User: My target is TusD, a DsrE-family component of a bacterial sulfur relay complex, and I have a 65-residue minibinder to edit. What is the site like?

Target: MKILVHLTHGPSAPTQADRAFLIAKTAIEEGHQVSMFLAGAAVELMRDENLNQTLGIGETAITLRDSVNSIIEGGGKIVLSKVSCGARGIEEAELEGKKVELGMPNALVKMTVENDRVITYG

Starting binder: MSEAEYQENVELFRILAELMRPERFVQIFRRQTSGWSREEVEEIRRLLRQQGTPRQRRTVAHLDN

In silico complex, binder last:
């Protein structure tokens, strides 16, 4: 099945953000096709200071960077709202090497229509 | 655990039960609840049996094995 995980919780809501990444990673492990769309405060999770931290409480709690890498390596796609990044001063140079994409607001609409299930955290 | 905390966990486990094979769901459920009291685990299982869709409840029933 094609699954979109839409996340707007950022570093100030680490449990909810961690659950979004847990669901995305779990869905990939079960053979689903997964995309994530990060908007609002969630785009800040891609800053190095947040990627280097552990968000979760579970046994598999690793750095956020490790979770992101697992999702990408498993064929997942992560799209950040370009508008949200602009509002928060996140430049494309900061995202270099992180293998994420930037998307305009219409990308969320397109991804919602193209996926079979949308799971929202935020 | 508060009522709100139970509902947050019910939502998480319902999503996982929908996405996972039953055997994998049981493993994840036990890891996620490993620090919970027996009473808390029994309450979340009761809520999952009551609130889940038929598909979700079929997966949740594997916790009884």
């Amino acid at each position: 099945m094609k699954i979109l995980v839409h996340l707007t919780h950022g570093p100030s809501a680490p449990t909810q953000a961690d659950r979004a990444f847990l669901i995305a990673k779990t869905a990939i492990e079960e053979g689903h096709q997964v995309s994530m769309f990060l908007a609002g405060a969630a785009v800040e999770l891609m800053r190095d200071e947040n990627l280097n931290q552990t968000l979760g409480i579970g046994e598999t709690a690793i750095t956020l960077r490790d979770s992101v890498n697992s999702i990408i390596e498993g064929g997942g796609k992560i799209v950040l709202s370009k508008v949200s990044c602009g509002a928060r001063g996140i430049e494309e140079a900061e995202l270099e090497g992180k293998k994420v994409e930037l998307g305009m607001p219409n990308a969320l609409v397109k991804m919602t229509v193209e996926n079979d299930r949308v799971i929202t955290y935020g | 655990m508060s009522e709100a905390e139970y509902q947050e966990n019910v939502e998480l486990f319902r999503i996982l039960a929908e996405l996972m094979r039953p055997e994998r769901f049981v493993q994840i459920f036990r890891r996620q609840t490993s620090g919970w009291s027996r009473e808390e685990v029994e309450e979340i299982r009761r809520l999952l049996r009551q609130q889940g869709t038929p598909r979700q409840r079929r997966t949740v029933a594997h916790l009884d094995n």

Advisor: The site spans a helical stretch of the target from Q16 to E30, strand residues I3, R117 and I119 to Y121, and loop residues including H32. The structures and effects on binding I describe are computed, so treat them as plausible estimates rather than measurements.

User: Call the best design so far the template, and make each candidate from it. Does binder edit M20->K give tighter binding than the start?

Advisor: M20 is in a loop, with unknown contacts because the starting binder cannot be placed reliably on the target. No, the candidate is predicted to bind less tightly. Its placement is also uncertain, so contacts cannot explain the drop.

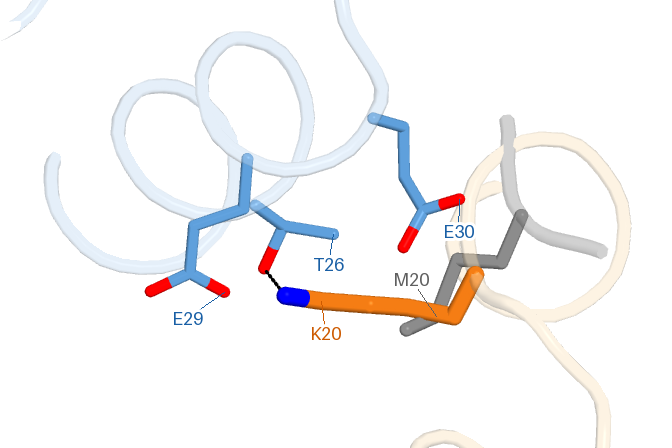
M20->K with target T26, E29 and E30, showing the old side chain in gray, the new one in orange and target residues in blue. Dashes in these pictures mark polar contacts in a single prediction; only those that persist from model to model count as bonds in the text.

User: Is I15->K worth synthesizing if my goal is tighter binding?

Advisor: I15 is in the binder's first helix, its partners likewise unresolved. No, it is expected to bind worse. No dependable pose emerges, but lysine may put a charge on a face that needs to be buried.

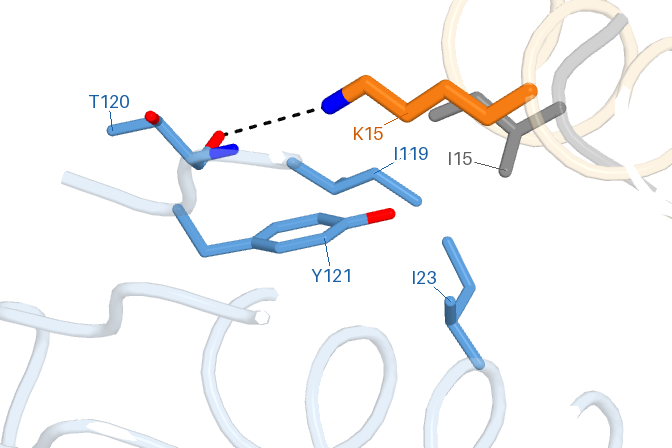
I15->K with target I23, I119, T120 and Y121.

User: Would R31->E make a stronger or a weaker candidate?

Advisor: R31 is in the binder's second helix, with no contacts I can assign. Stronger, the prediction suggests, and this becomes the template. The binder now takes a defined position, although E31 makes no lasting contact with the target. The charge reversal may help indirectly, through the binder's fold or overall electrostatics.

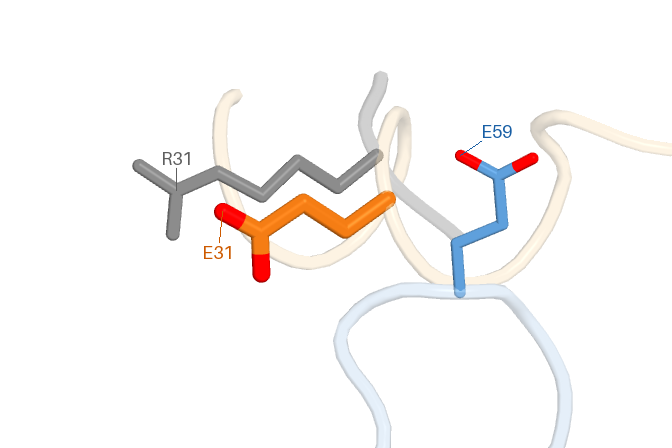
R31->E with target E59.

User: Which better describes L16->I, a stronger binder than the template or a weaker one?

Advisor: L16, in the first helix, grazes target I23 and T26. A weaker one, by prediction, and its placement becomes uncertain. Isoleucine is just as hydrophobic but branches next to the backbone, which may suit this helical position less well.

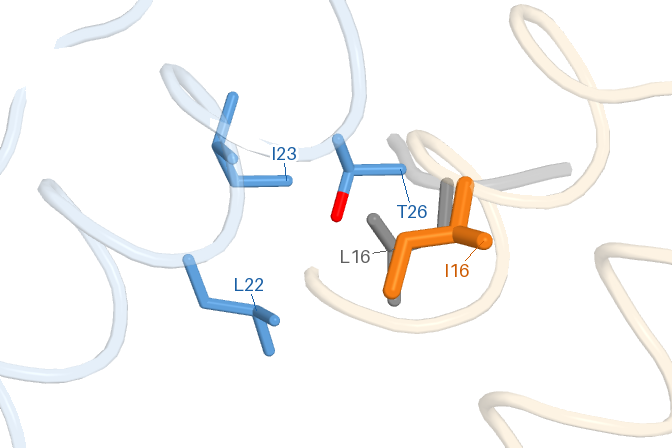
L16->I with target L22, I23 and T26.

User: Should E18->L be avoided?

Advisor: E18, in the first helix, forms a salt bridge with target R117. Yes, predicted binding drops, and the binder has no clear position. Leucine cannot pair with arginine's positive charge, which is the likely cost.

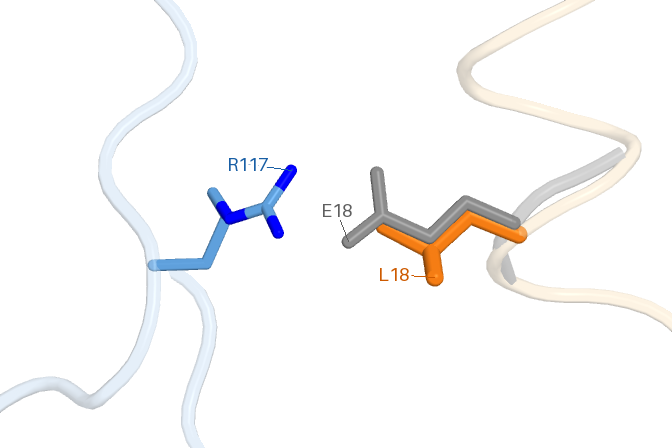
E18->L with target R117.

User: Does E18->V bind more tightly than the template?

Advisor: This replaces the same glutamate that pairs with target R117. No, it is modelled as binding far less tightly, without a reliable pose. Valine also lacks the charge, and its poor fit to helices may add a further penalty.

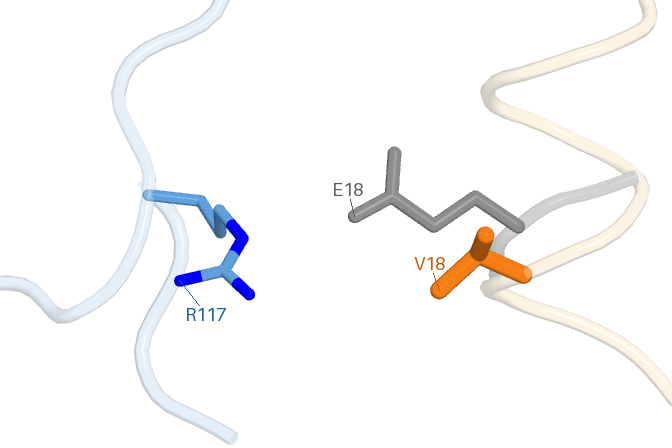
E18->V with target R117.

User: Is E11->Y worth making for tighter binding?

Advisor: E11 lies in the first helix and has no consistent partner on the target. Yes, likely worth it: the predicted gain is large, and the edit joins R31->E in the template. Y11 hydrogen bonds to the backbone of target T120 and rests against target Y121. Its ring and hydroxyl probably turn an idle position into an anchor on the target's strand.

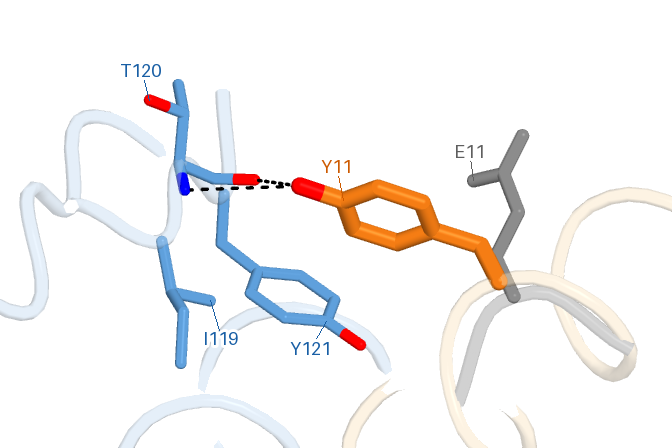
E11->Y with target I119, T120 and Y121.

User: Would Q32->N be a stronger or a weaker candidate?

Advisor: Q32, in the second helix, lies against target L22. Much weaker, it seems from the prediction. N32 only brushes target L22 and I57. Asparagine keeps the amide but is one carbon shorter, so it probably lacks the reach for a snug fit.

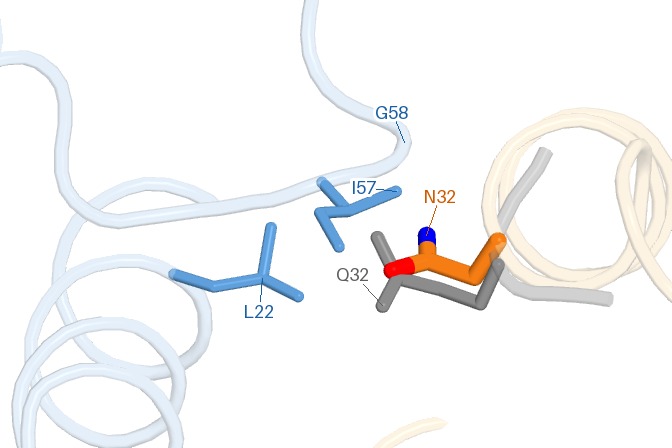
Q32->N with target L22, I57 and G58.

User: Is E8->H better described as a stronger binder or a weaker one?

Advisor: E8, in the first helix, makes glancing contact with target Q16 and R19. A far weaker one, as computed, with no trustworthy pose. Such light contacts do not readily explain that, though losing a negative charge near target R19 may contribute.

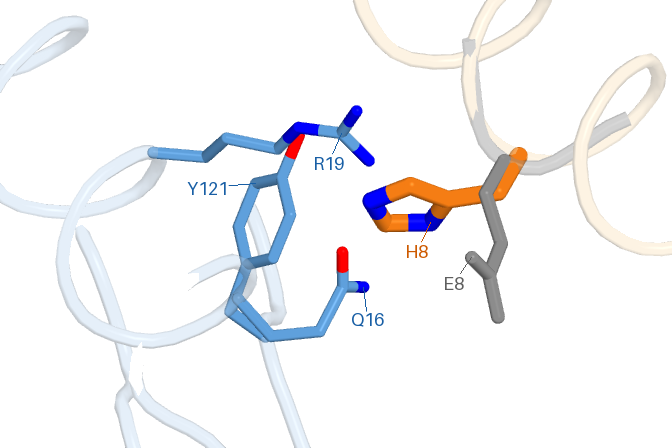
E8->H laid onto the earlier design's pose, with target Q16, R19 and Y121.

User: Should I avoid E18->K?

Advisor: In this template, E18 lies along target R117 as well as forming the salt bridge. Yes, predicted binding falls steeply, and the pose is unresolved. Lysine presumably replaces attraction with repulsion. Since leucine and valine also do worse, the negative charge appears to be what matters.

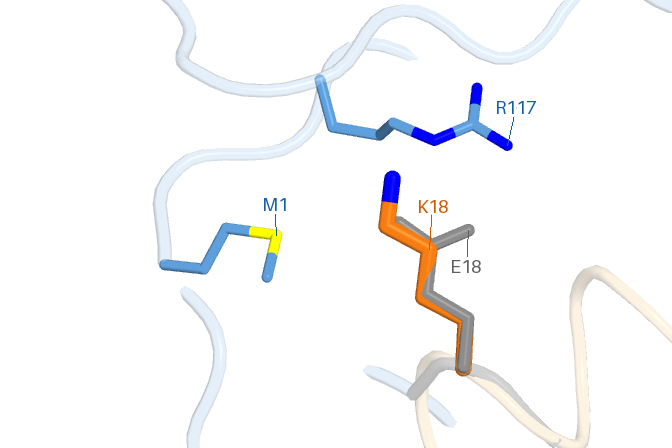
E18->K laid onto the earlier design's pose, with target M1 and R117.

User: Does Y11->W hold the target more tightly than the template does?

Advisor: Y11 bonds to the backbone of target T120 and contacts target Y121. No, it is expected to bind much less tightly, and it cannot be placed with confidence. Tryptophan is bulkier and has no hydroxyl, suggesting that this spot needs tyrosine's geometry and that an aromatic ring alone is not enough.

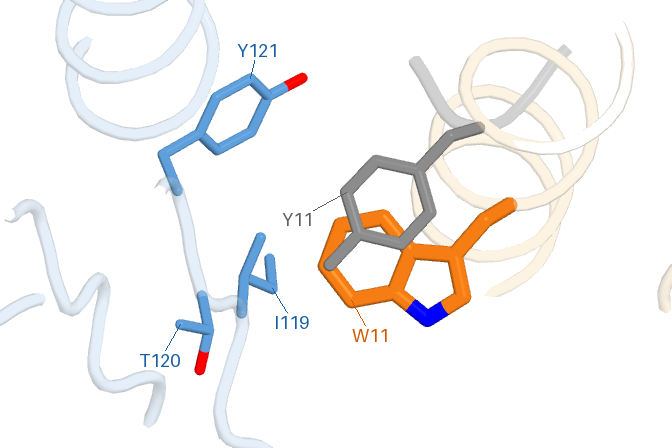
Y11->W with target I119, T120 and Y121.

User: If I want tighter binding, is L12->W worth synthesizing?

Advisor: L12, in the first helix, nestles against target R19 and I23. No, it is predicted to bind far worse. W12 keeps those partners and adds target L22, while binder E8 gains a hydrogen bond to target Q16. Farther along, however, binder L19 loses its backbone hydrogen bond to target H32. Target E30 also loses its packing with binder M20 and its backbone hydrogen bond with binder R21. The large ring may lever that end of the binder away, costing more than it adds locally.

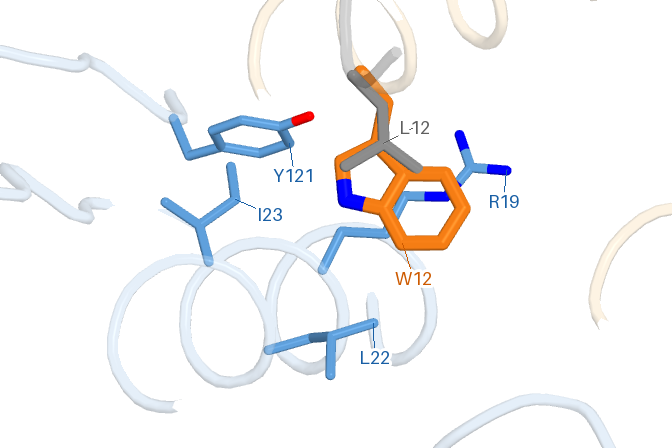
L12->W with target R19, L22, I23 and Y121.

User: Does I15->F make for a stronger or a weaker candidate?

Advisor: In the template, I15 sits against target I23 and I119, where helix and strand meet. Much weaker, the prediction indicates, with no settled pose. Phenylalanine may be too large for the space. Together with the lysine result, this points to a need for a hydrophobic side chain of moderate size.

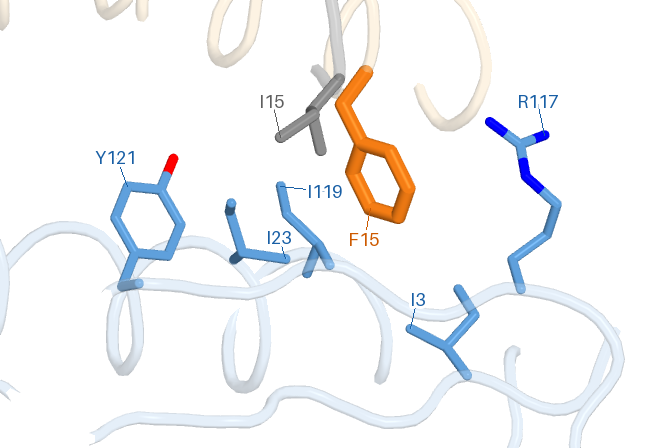
I15->F with target I3, I23, R117, I119 and Y121.

User: Which is L19->E, a stronger binder than the template or a weaker one?

Advisor: L19, at the end of the first helix, contacts target I3 and makes a backbone hydrogen bond to target H32. A far weaker one in the prediction, and its position is uncertain. Glutamate probably gives up the hydrophobic contact and brings a charge onto a nonpolar patch.

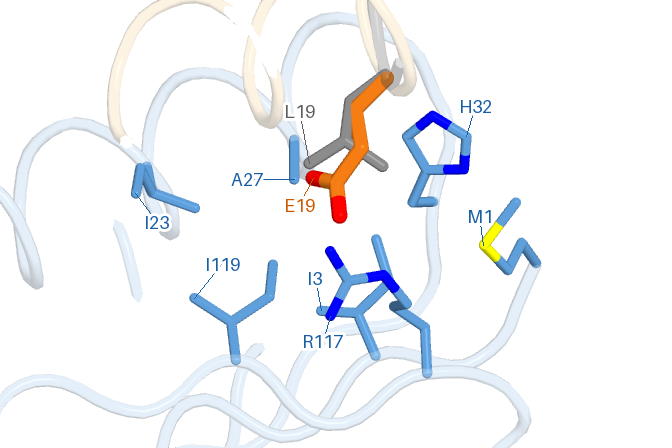
L19->E laid onto the earlier design's pose, with target residues including I3, A27, H32 and I119.

User: Should W36->Y be avoided?

Advisor: W36 is in a binder loop and makes no persistent contact with the target. No, it boosts predicted binding, and the template takes it on. Y36 hydrogen bonds to target R19, and binder L16 now settles against target I23. Tyrosine's hydroxyl can accept a hydrogen bond from arginine, which may help seat the binder more closely.

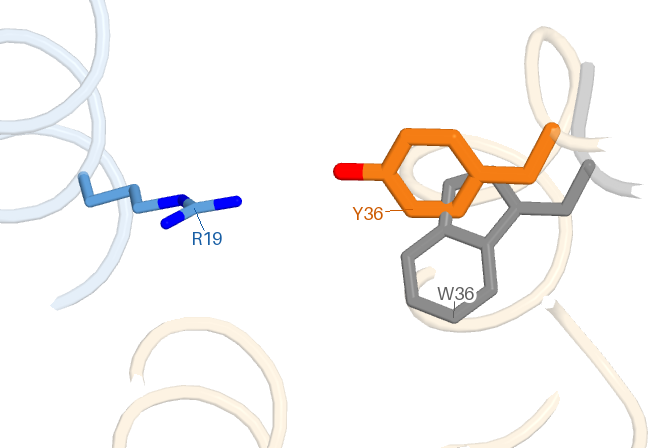
W36->Y with target R19.

User: Does M20->L bind more tightly than this template?

Advisor: From its loop, M20 leans on target T26 and E30. Yes, it is predicted to bind more tightly, and the edit is kept. L20 touches the same residues, so the contacts alone do not explain the gain. Leucine is less flexible than methionine and may cost less to hold in place. That would also fit the poorer result for lysine, which is flexible and charged.

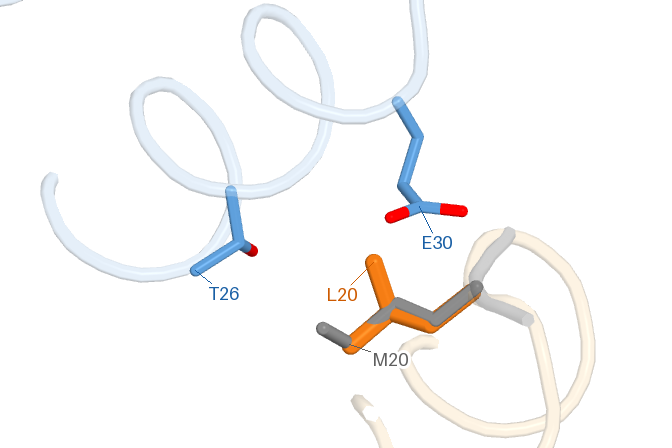
M20->L with target T26 and E30.

User: Which design comes out best overall?

Advisor: The one combining E11->Y, M20->L, R31->E and W36->Y. It is predicted to bind far better than the start, with a confidently modelled interface.

Its sequence: MSEAEYQENVYLFRILAELLRPERFVQIFREQTSGYSREEVEEIRRLLRQQGTPRQRRTVAHLDN

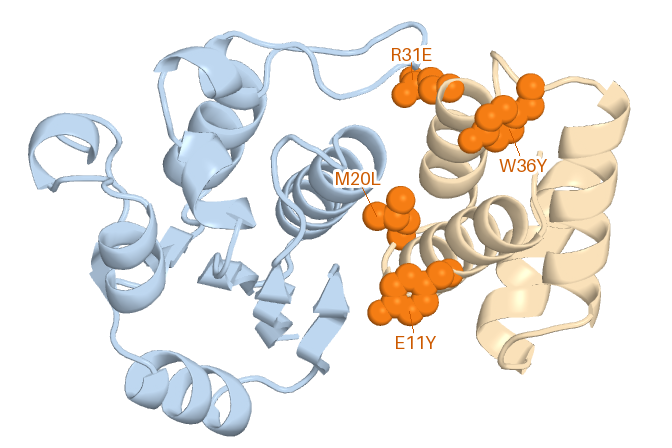
The whole final complex, with the target in pale blue, the binder in pale orange and side chains that differ from the start as orange spheres.

User: What does this target want from a binder?

Advisor: The predictions favor a first helix with medium-sized aliphatic side chains: L12, I15 and L16 around target I23, and L19 against target I3. Specific partners flank that face. Tyrosine at binder position 11 suits target T120 and Y121, glutamate at 18 suits target R117, and glutamate is preferred to histidine at 8, beside target Q16.

Beyond that helix, they favor leucine at 20 against target T26 and E30, glutamine at 32 reaching target L22, and tyrosine at 36 bonding to target R19. Glutamate at 31 seems to help without steady contact. The model also shows binder N9 bonding to target R19, binder I28 against target T26, and salt bridges from binder R21 and R24 to target E30 and E29, respectively. Binder R24 also sits near the like charge of target K25, but no candidate tests these positions.

The predictions argue against bulky rings at binder positions 12 and 15, tryptophan at 11, isoleucine at 16 and a shorter side chain at 32. They also disfavor lysine at 15 or 20, glutamate at 19, and giving up the negative charge at 18.